# Single and paired edits in a minibinder designed against TusC

The target was the sulfurtransferase complex subunit TusC from Methylococcaceae.

Target sequence: MNRSKSFVFVVRQPPFCGARNVEMLDQILAATAFDHPIDVLFLDDGVLQLLSGQRAECAGLRPLAPVLQTLEFYDVREVAAESESLAERALSADRLAVPVRLLARRDVPAWIAGHDLAVGCG

Starting minibinder sequence: GKEAIIKLIDAVIEAVKKNPKNYREPFQFLFNGLAEYKKKEPKEYKKHFDELKKKFLKKLKKLTKSPEGKFFRDDHERLVGKNGKDSLLN

Here is the predicted structure of the unmutated complex.
Amino acid sequence: MNRSKSFVFVVRQPPFCGARNVEMLDQILAATAFDHPIDVLFLDDGVLQLLSGQRAECAGLRPLAPVLQTLEFYDVREVAAESESLAERALSADRLAVPVRLLARRDVPAWIAGHDLAVGCG
Amino acid sequence: GKEAIIKLIDAVIEAVKKNPKNYREPFQFLFNGLAEYKKKEPKEYKKHFDELKKKFLKKLKKLTKSPEGKFFRDDHERLVGKNGKDSLLN
């Protein structure tokens, strides 16, 4: 068994119920089960996942837990957000449900590249 | 409470063992239950969080090594194998 590869999961989708959020959580679960270091980066509408009080409900039979609530249980190493994505949506860091590492947009590509694997969600 | 979540973790692991192809639905039940625990009893949730997380991760990792964990191993191999060569960014 080799050293576990590091992951960054890049989240662009809002917290609405959708197959993409479910698929991403399943992928993170698989990475967690095999001891990979995991970071999660929120971009674009994905930063809406970081607000407290976002809809956890699905249009179907059962509400889904928000991505943040699931991630805290999945042993995620670092949660980051693109500063410009927050600013473009008139959000400040003090309105977020959790502390995040803020990344300037110009630094995002290098930060993603610092991981062994990058998975786009959204 | 805490004991209810411990029982739910165990029940979810057993449900996955009985129907390994449908492991995603039982895990969603677990995380919905955790969300309700956090909402109803936030101090107790915070107090016991590390213990519950450790128990879950231990059982999950044991499951991935069992015969019933084949679908987890297949999903992991797809994630590492395909993403390891080319990024799957949207």

Every structure and outcome below reflects a computational prediction of the interface, and none was measured in the laboratory.

## Candidate 1: K to R at 61

Changing K to R at position 61 left predicted affinity about the same. On binder helix 3, arginine kept lysine's salt bridge with target D35, suggesting that either positive side chain served. It lost contact with target A33, which binder F72 picked up. The starting sequence remained the working design.

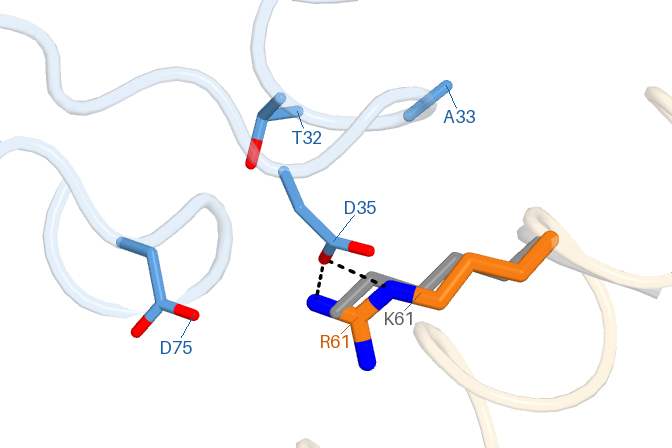
Binder K61 (old, gray) changed to R (new, orange), with target T32, A33, D35 and D75 in blue. Only one of the repeated predictions is pictured each time, with dashes for its possible hydrogen bonds; the description keeps to bonds found in a majority of the models.

## Candidate 2: F to Y at 56, D to I at 75

F to Y at position 56, with D to I at position 75, had the advantage in predicted binding and became the working design. On helix 4, the aspartate had made no steady contact, whereas I75 lay against target D26, Q27 and A30. On helix 3, Y56 kept target F73 but lost L29 and Y74. Binder Y23 gained a hydrogen bond to target D26. Replacing an acid near D26 with a hydrophobic group plausibly helped, although the pairing obscured each edit's share.

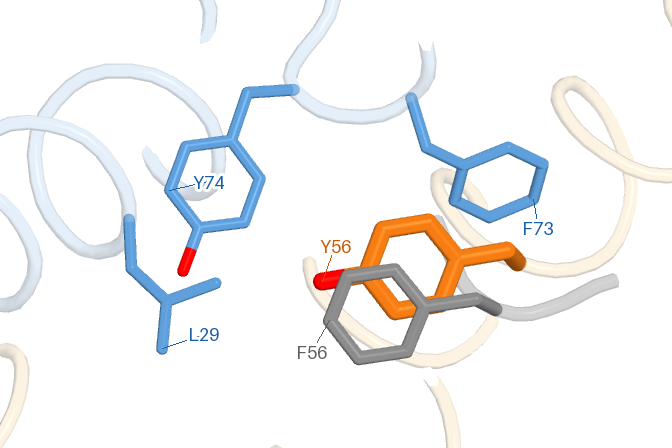
Binder F56 changed to Y, with target L29, F73 and Y74.

## Candidate 3: K to F at 53, G to A at 84

For K to F at position 53 with G to A at position 84, the computed verdict was severely impaired binding. On helix 3, K53 had touched target F73 and formed a salt bridge with target D75, while loop residue G84 had grazed target L117. The candidate could not be placed reliably, leaving the cause unresolved.

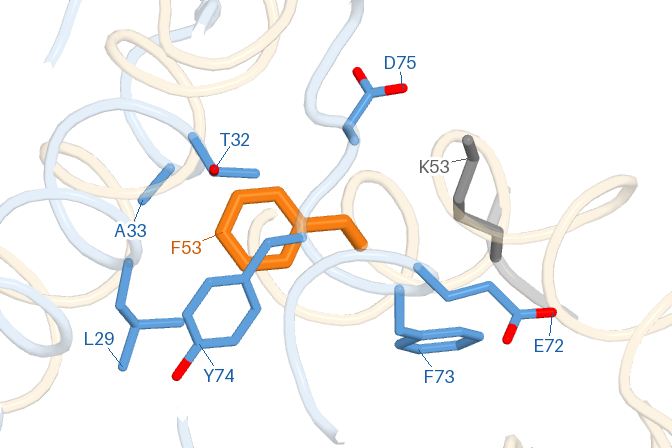
Binder K53 changed to F, overlaid on the earlier pose, with target E72, F73, Y74 and D75.

## Candidate 4: H to W at 76, G to D at 84

Introducing H to W at position 76 and G to D at position 84 gave far looser predicted binding. On helix 4, H76 had rested against target F34 and hydrogen-bonded to target H36. No dependable pose emerged, so the bulk of tryptophan and the loss of a flexible loop glycine both remained possible causes.

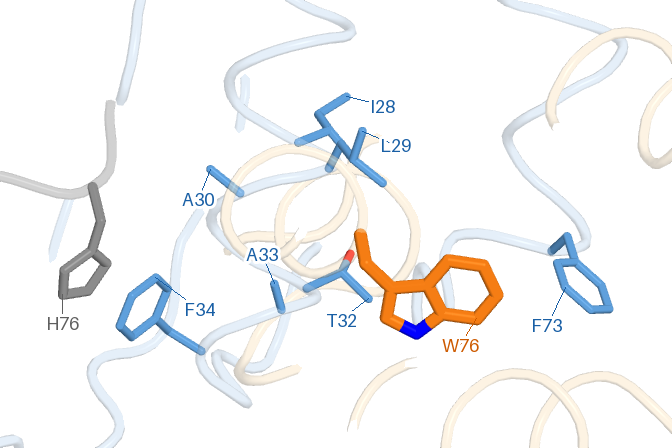
Binder H76 changed to W, overlaid on the earlier pose, with target L29, A30, A33 and F34.

## Candidate 5: Y to F at 23, F to H at 72

Changing Y to F at position 23 and F to H at position 72 compromised predicted affinity. Lacking a hydroxyl, F23 on helix 2 lost the hydrogen bond to target D26. On helix 4, F72 had covered target L29, A30 and A33, whereas the more polar histidine only brushed A30 and F34. Either loss could have mattered.

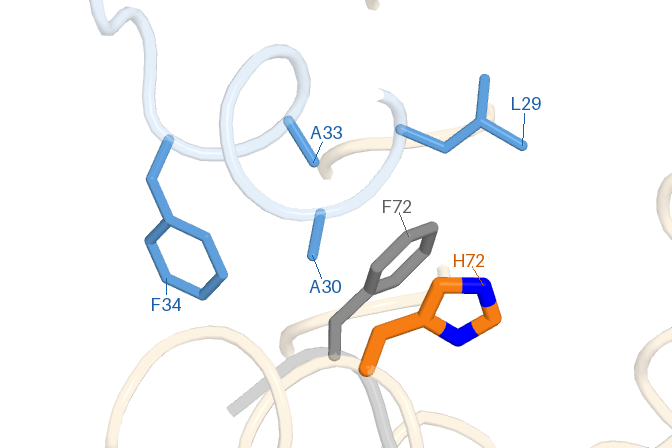
Binder F72 changed to H, with target L29, A30, A33 and F34.

## Candidate 6: H to L at 76

H to L at position 76 left the working design with a large advantage in modelled binding. Leucine contacted target A31 and F34 but could not hydrogen-bond to target H36, and binder R73 lost its contact with F34. Hydrophobic packing apparently could not replace histidine's polar ring.

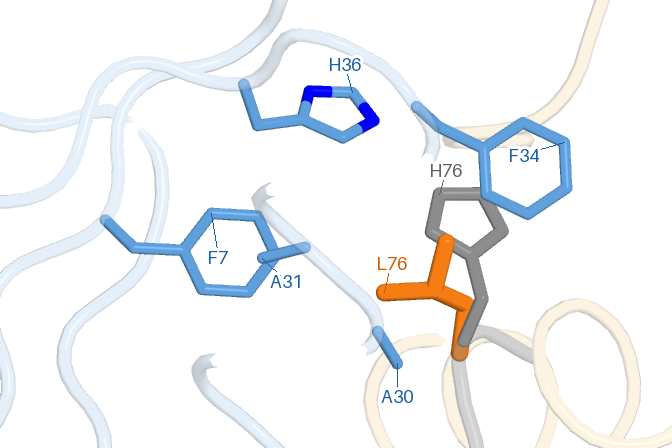
Binder H76 changed to L, with target A31, F34 and H36.

## Candidate 7: L to Y at 34

For L to Y at position 34, the prediction was greatly impaired binding. This helix 2 position still touched target F73, but the pose shifted, and binder K61, T64 and R73 lost packing against target D35, A33 and F34, respectively. The larger ring probably did not fit the space leucine had occupied.

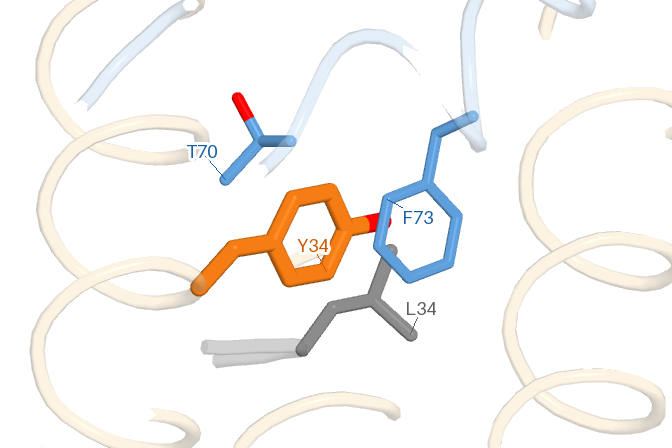
Binder L34 changed to Y, with target T70 and F73.

## Candidate 8: R to Y at 73, I to W at 75

Introducing R to Y at position 73 and I to W at position 75 loosened modelled binding sharply. Y73 retained target F34, while W75 kept target D26 and Q27 but exchanged A30 for E23. The binder shifted and lost packing at K61 and T64, perhaps to accommodate one or both new rings on helix 4.

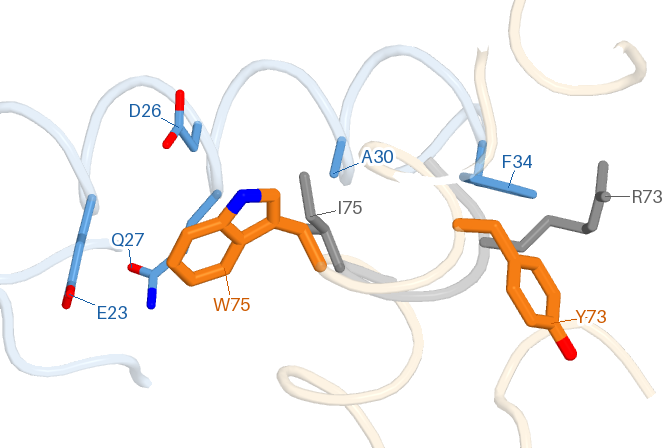
Binder R73 changed to Y and I75 to W, with target E23, D26, Q27, A30 and F34.

## Candidate 9: F to L at 72

Changing F to L at position 72 boosted predicted affinity, and the edit was carried forward. Leucine contacted target L29, A30 and A33, just as phenylalanine had, so the contacts did not explain the gain. A smaller nonpolar side chain may have fitted this aliphatic patch more comfortably.

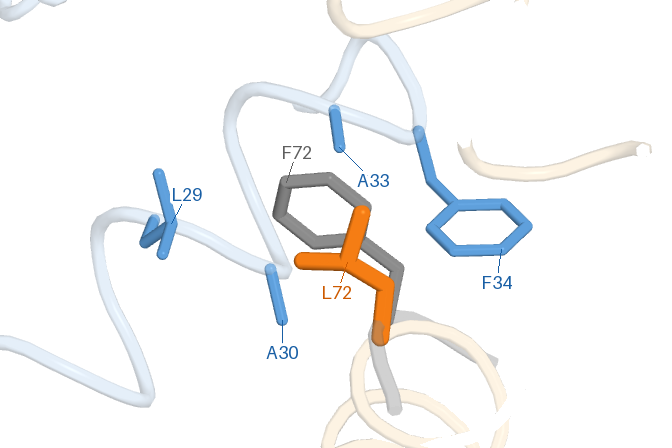
Binder F72 changed to L, with target L29, A30, A33 and F34.

## Candidate 10: L to D at 30, F to M at 71

L to D at position 30, with F to M at position 71, fell far behind the working design in predicted binding. L30 on helix 2 had only grazed target Y74, and F71 on helix 4 target L29; neither replacement made steady contact. The pose moved, and binder Y23, F27 and F31 lost packing against target D26, L29 and Y74. A charge among hydrophobic neighbors may have disturbed helix 2, though the edits were not separated.

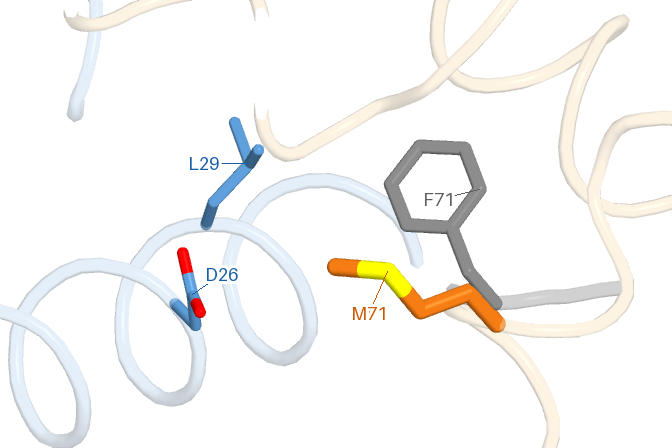
Binder F71 changed to M, with target D26 and L29.

## Candidate 11: F to G at 71

For F to G at position 71, the computed verdict was impaired binding. The light touch on target L29 disappeared, and binder T64 and L72 lost target A33, although binder N32 reached target P66. Glycine, which lacks a side chain and favors helices poorly, may have left helix 4 less well supported.

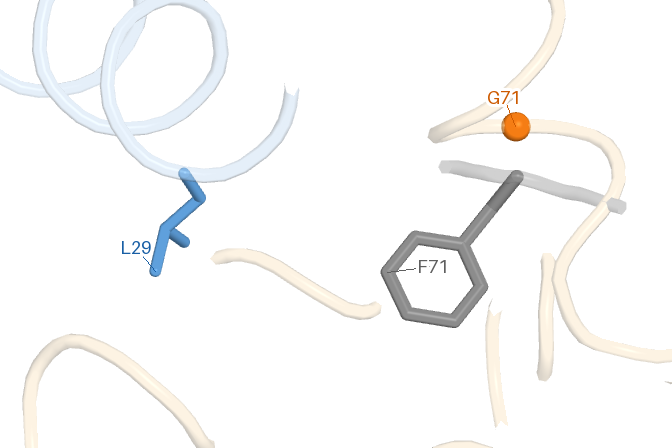
Binder F71 changed to G, with target L29.

## Candidate 12: K to I at 53

Introducing K to I at position 53 held predicted binding about steady, and the edit was not kept. Isoleucine retained target F73 but gave up the salt bridge with target D75 and a hydrogen bond to the backbone of target E72. Those polar links were apparently dispensable, or were offset by new packing of binder Y45 against F73.

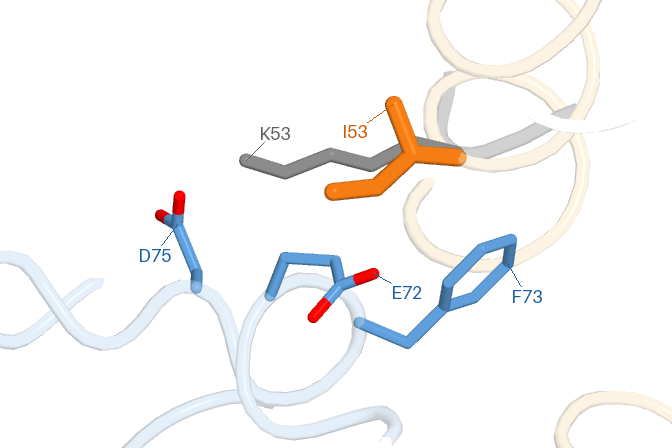
Binder K53 changed to I, with target E72, F73 and D75.

## Candidate 13: I to Y at 75, H to F at 76

Changing I to Y at position 75 and H to F at position 76 severely compromised predicted affinity. The old side chains had spanned target D26, Q27, A30, F34 and H36, but the candidate's placement was too uncertain to assign new contacts. Phenylalanine's inability to hydrogen-bond to H36 was one possible cause, and added bulk at position 75 another.

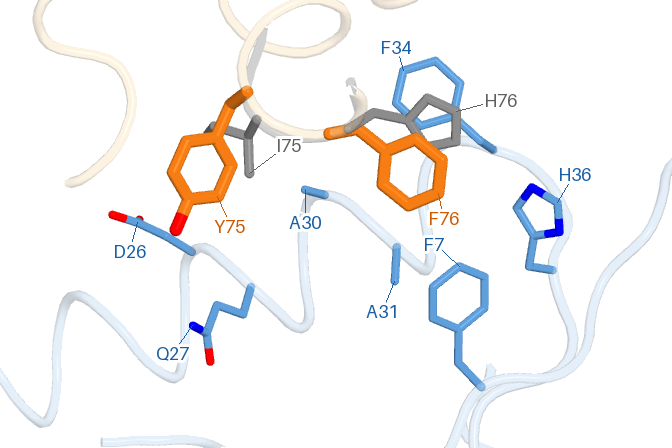
Binder I75 changed to Y and H76 to F, with target D26, Q27, A30, F34 and H36.

## Candidate 14: E to K at 25

E to K at position 25 roughly tied with the working design in modelled binding and was not kept. Reversing this helix 2 charge removed a salt bridge with target R62 and left no steady contact, suggesting that the pair contributed little.

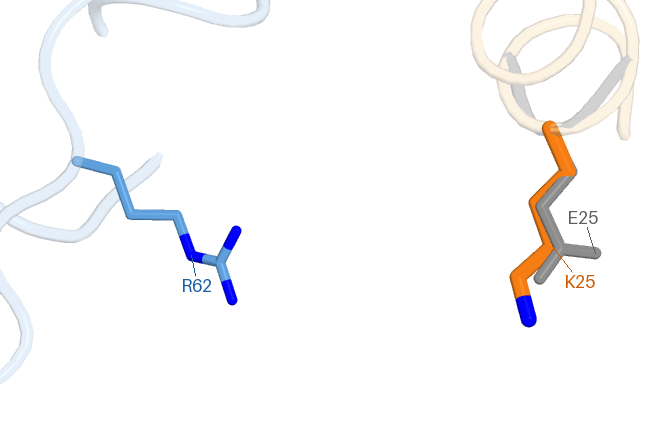
Binder E25 changed to K, with target R62.

## Candidate 15: Y to F at 56

For Y to F at position 56, the prediction was improved binding, and this became the working design. Both rings contacted target F73 and Y74. Binder F31, Y45 and L57 gained contacts with target T70, Q69 and D75, respectively, while binder K38 and K53 lost hydrogen bonds to the target backbone. This aromatic site seemed to prefer a ring without a hydroxyl, suggesting that I75 had driven the gain in candidate 2.

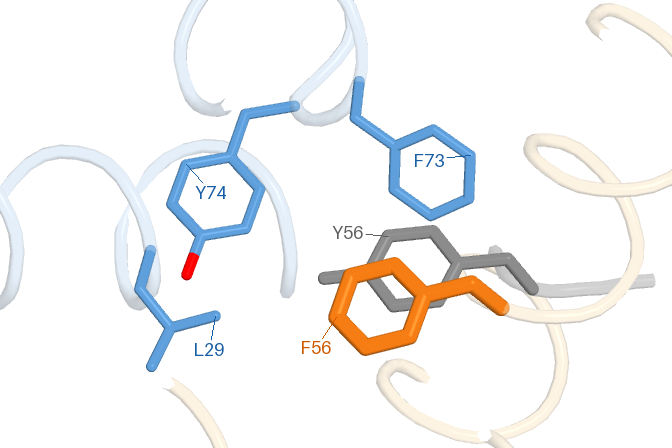
Binder Y56 changed to F, with target L29, F73 and Y74.

## Candidate 16: L to K at 88

Introducing L to K at position 88 left expected binding about the same, and leucine was retained. It had rested on target V119, whereas lysine found no steady partner, so this loop contact appeared to be of minor importance.

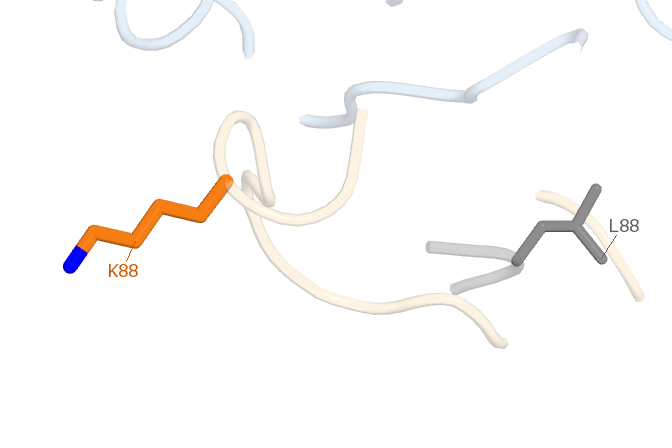
Binder L88 changed to K, with the old binder overlaid on the new pose and no target residue near enough to draw.

## Candidate 17: I to D at 9

Changing I to D at position 9 reduced predicted affinity. On helix 1, I9 had only brushed target F73; aspartate made no steady contact, and binder K53 regained its hydrogen bond to the target E72 backbone. These changes explained little, but the charge may have disturbed the binder's own hydrophobic packing.

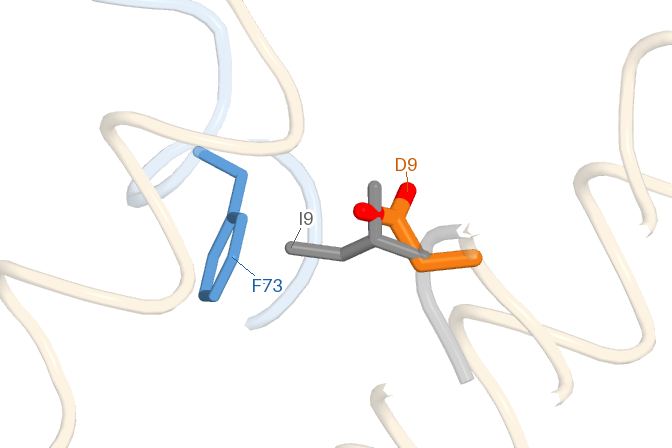
Binder I9 changed to D, with target F73.

## Final design and interface preferences

Candidate 15 was the best overall, with far better predicted binding than the start. It carried F to L at position 72 and D to I at position 75.

Final sequence: GKEAIIKLIDAVIEAVKKNPKNYREPFQFLFNGLAEYKKKEPKEYKKHFDELKKKFLKKLKKLTKSPEGKFLRDIHERLVGKNGKDSLLN

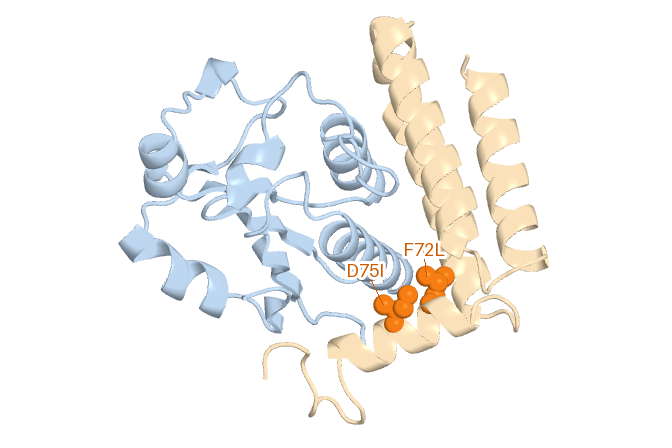
The final complex, with the target pale blue, the binder pale orange and side chains differing from the start as orange spheres.

The predictions favored hydrophobic coverage of two helical stretches of TusC. Binder F31, L34, F49, L52 and F56 surrounded target F73, with leucine preferred over tyrosine at 34 and phenylalanine over tyrosine at 56. Along target D26 to A33, medium-sized aliphatic side chains were favored at binder positions 72 and 75.

Among polar contacts, the predictions most clearly favored keeping binder H76 beside target F34 and H36. Binder Y23 supplied a hydrogen bond to target D26, and either lysine or arginine served at 61, whereas positions 25, 53 and 88 tolerated the replacements tried. The predictions argued against glycine at 71 and aspartate at 9 and, less certainly because the edits were paired, against aspartate at 30, histidine at 72 and large aromatic rings at 75.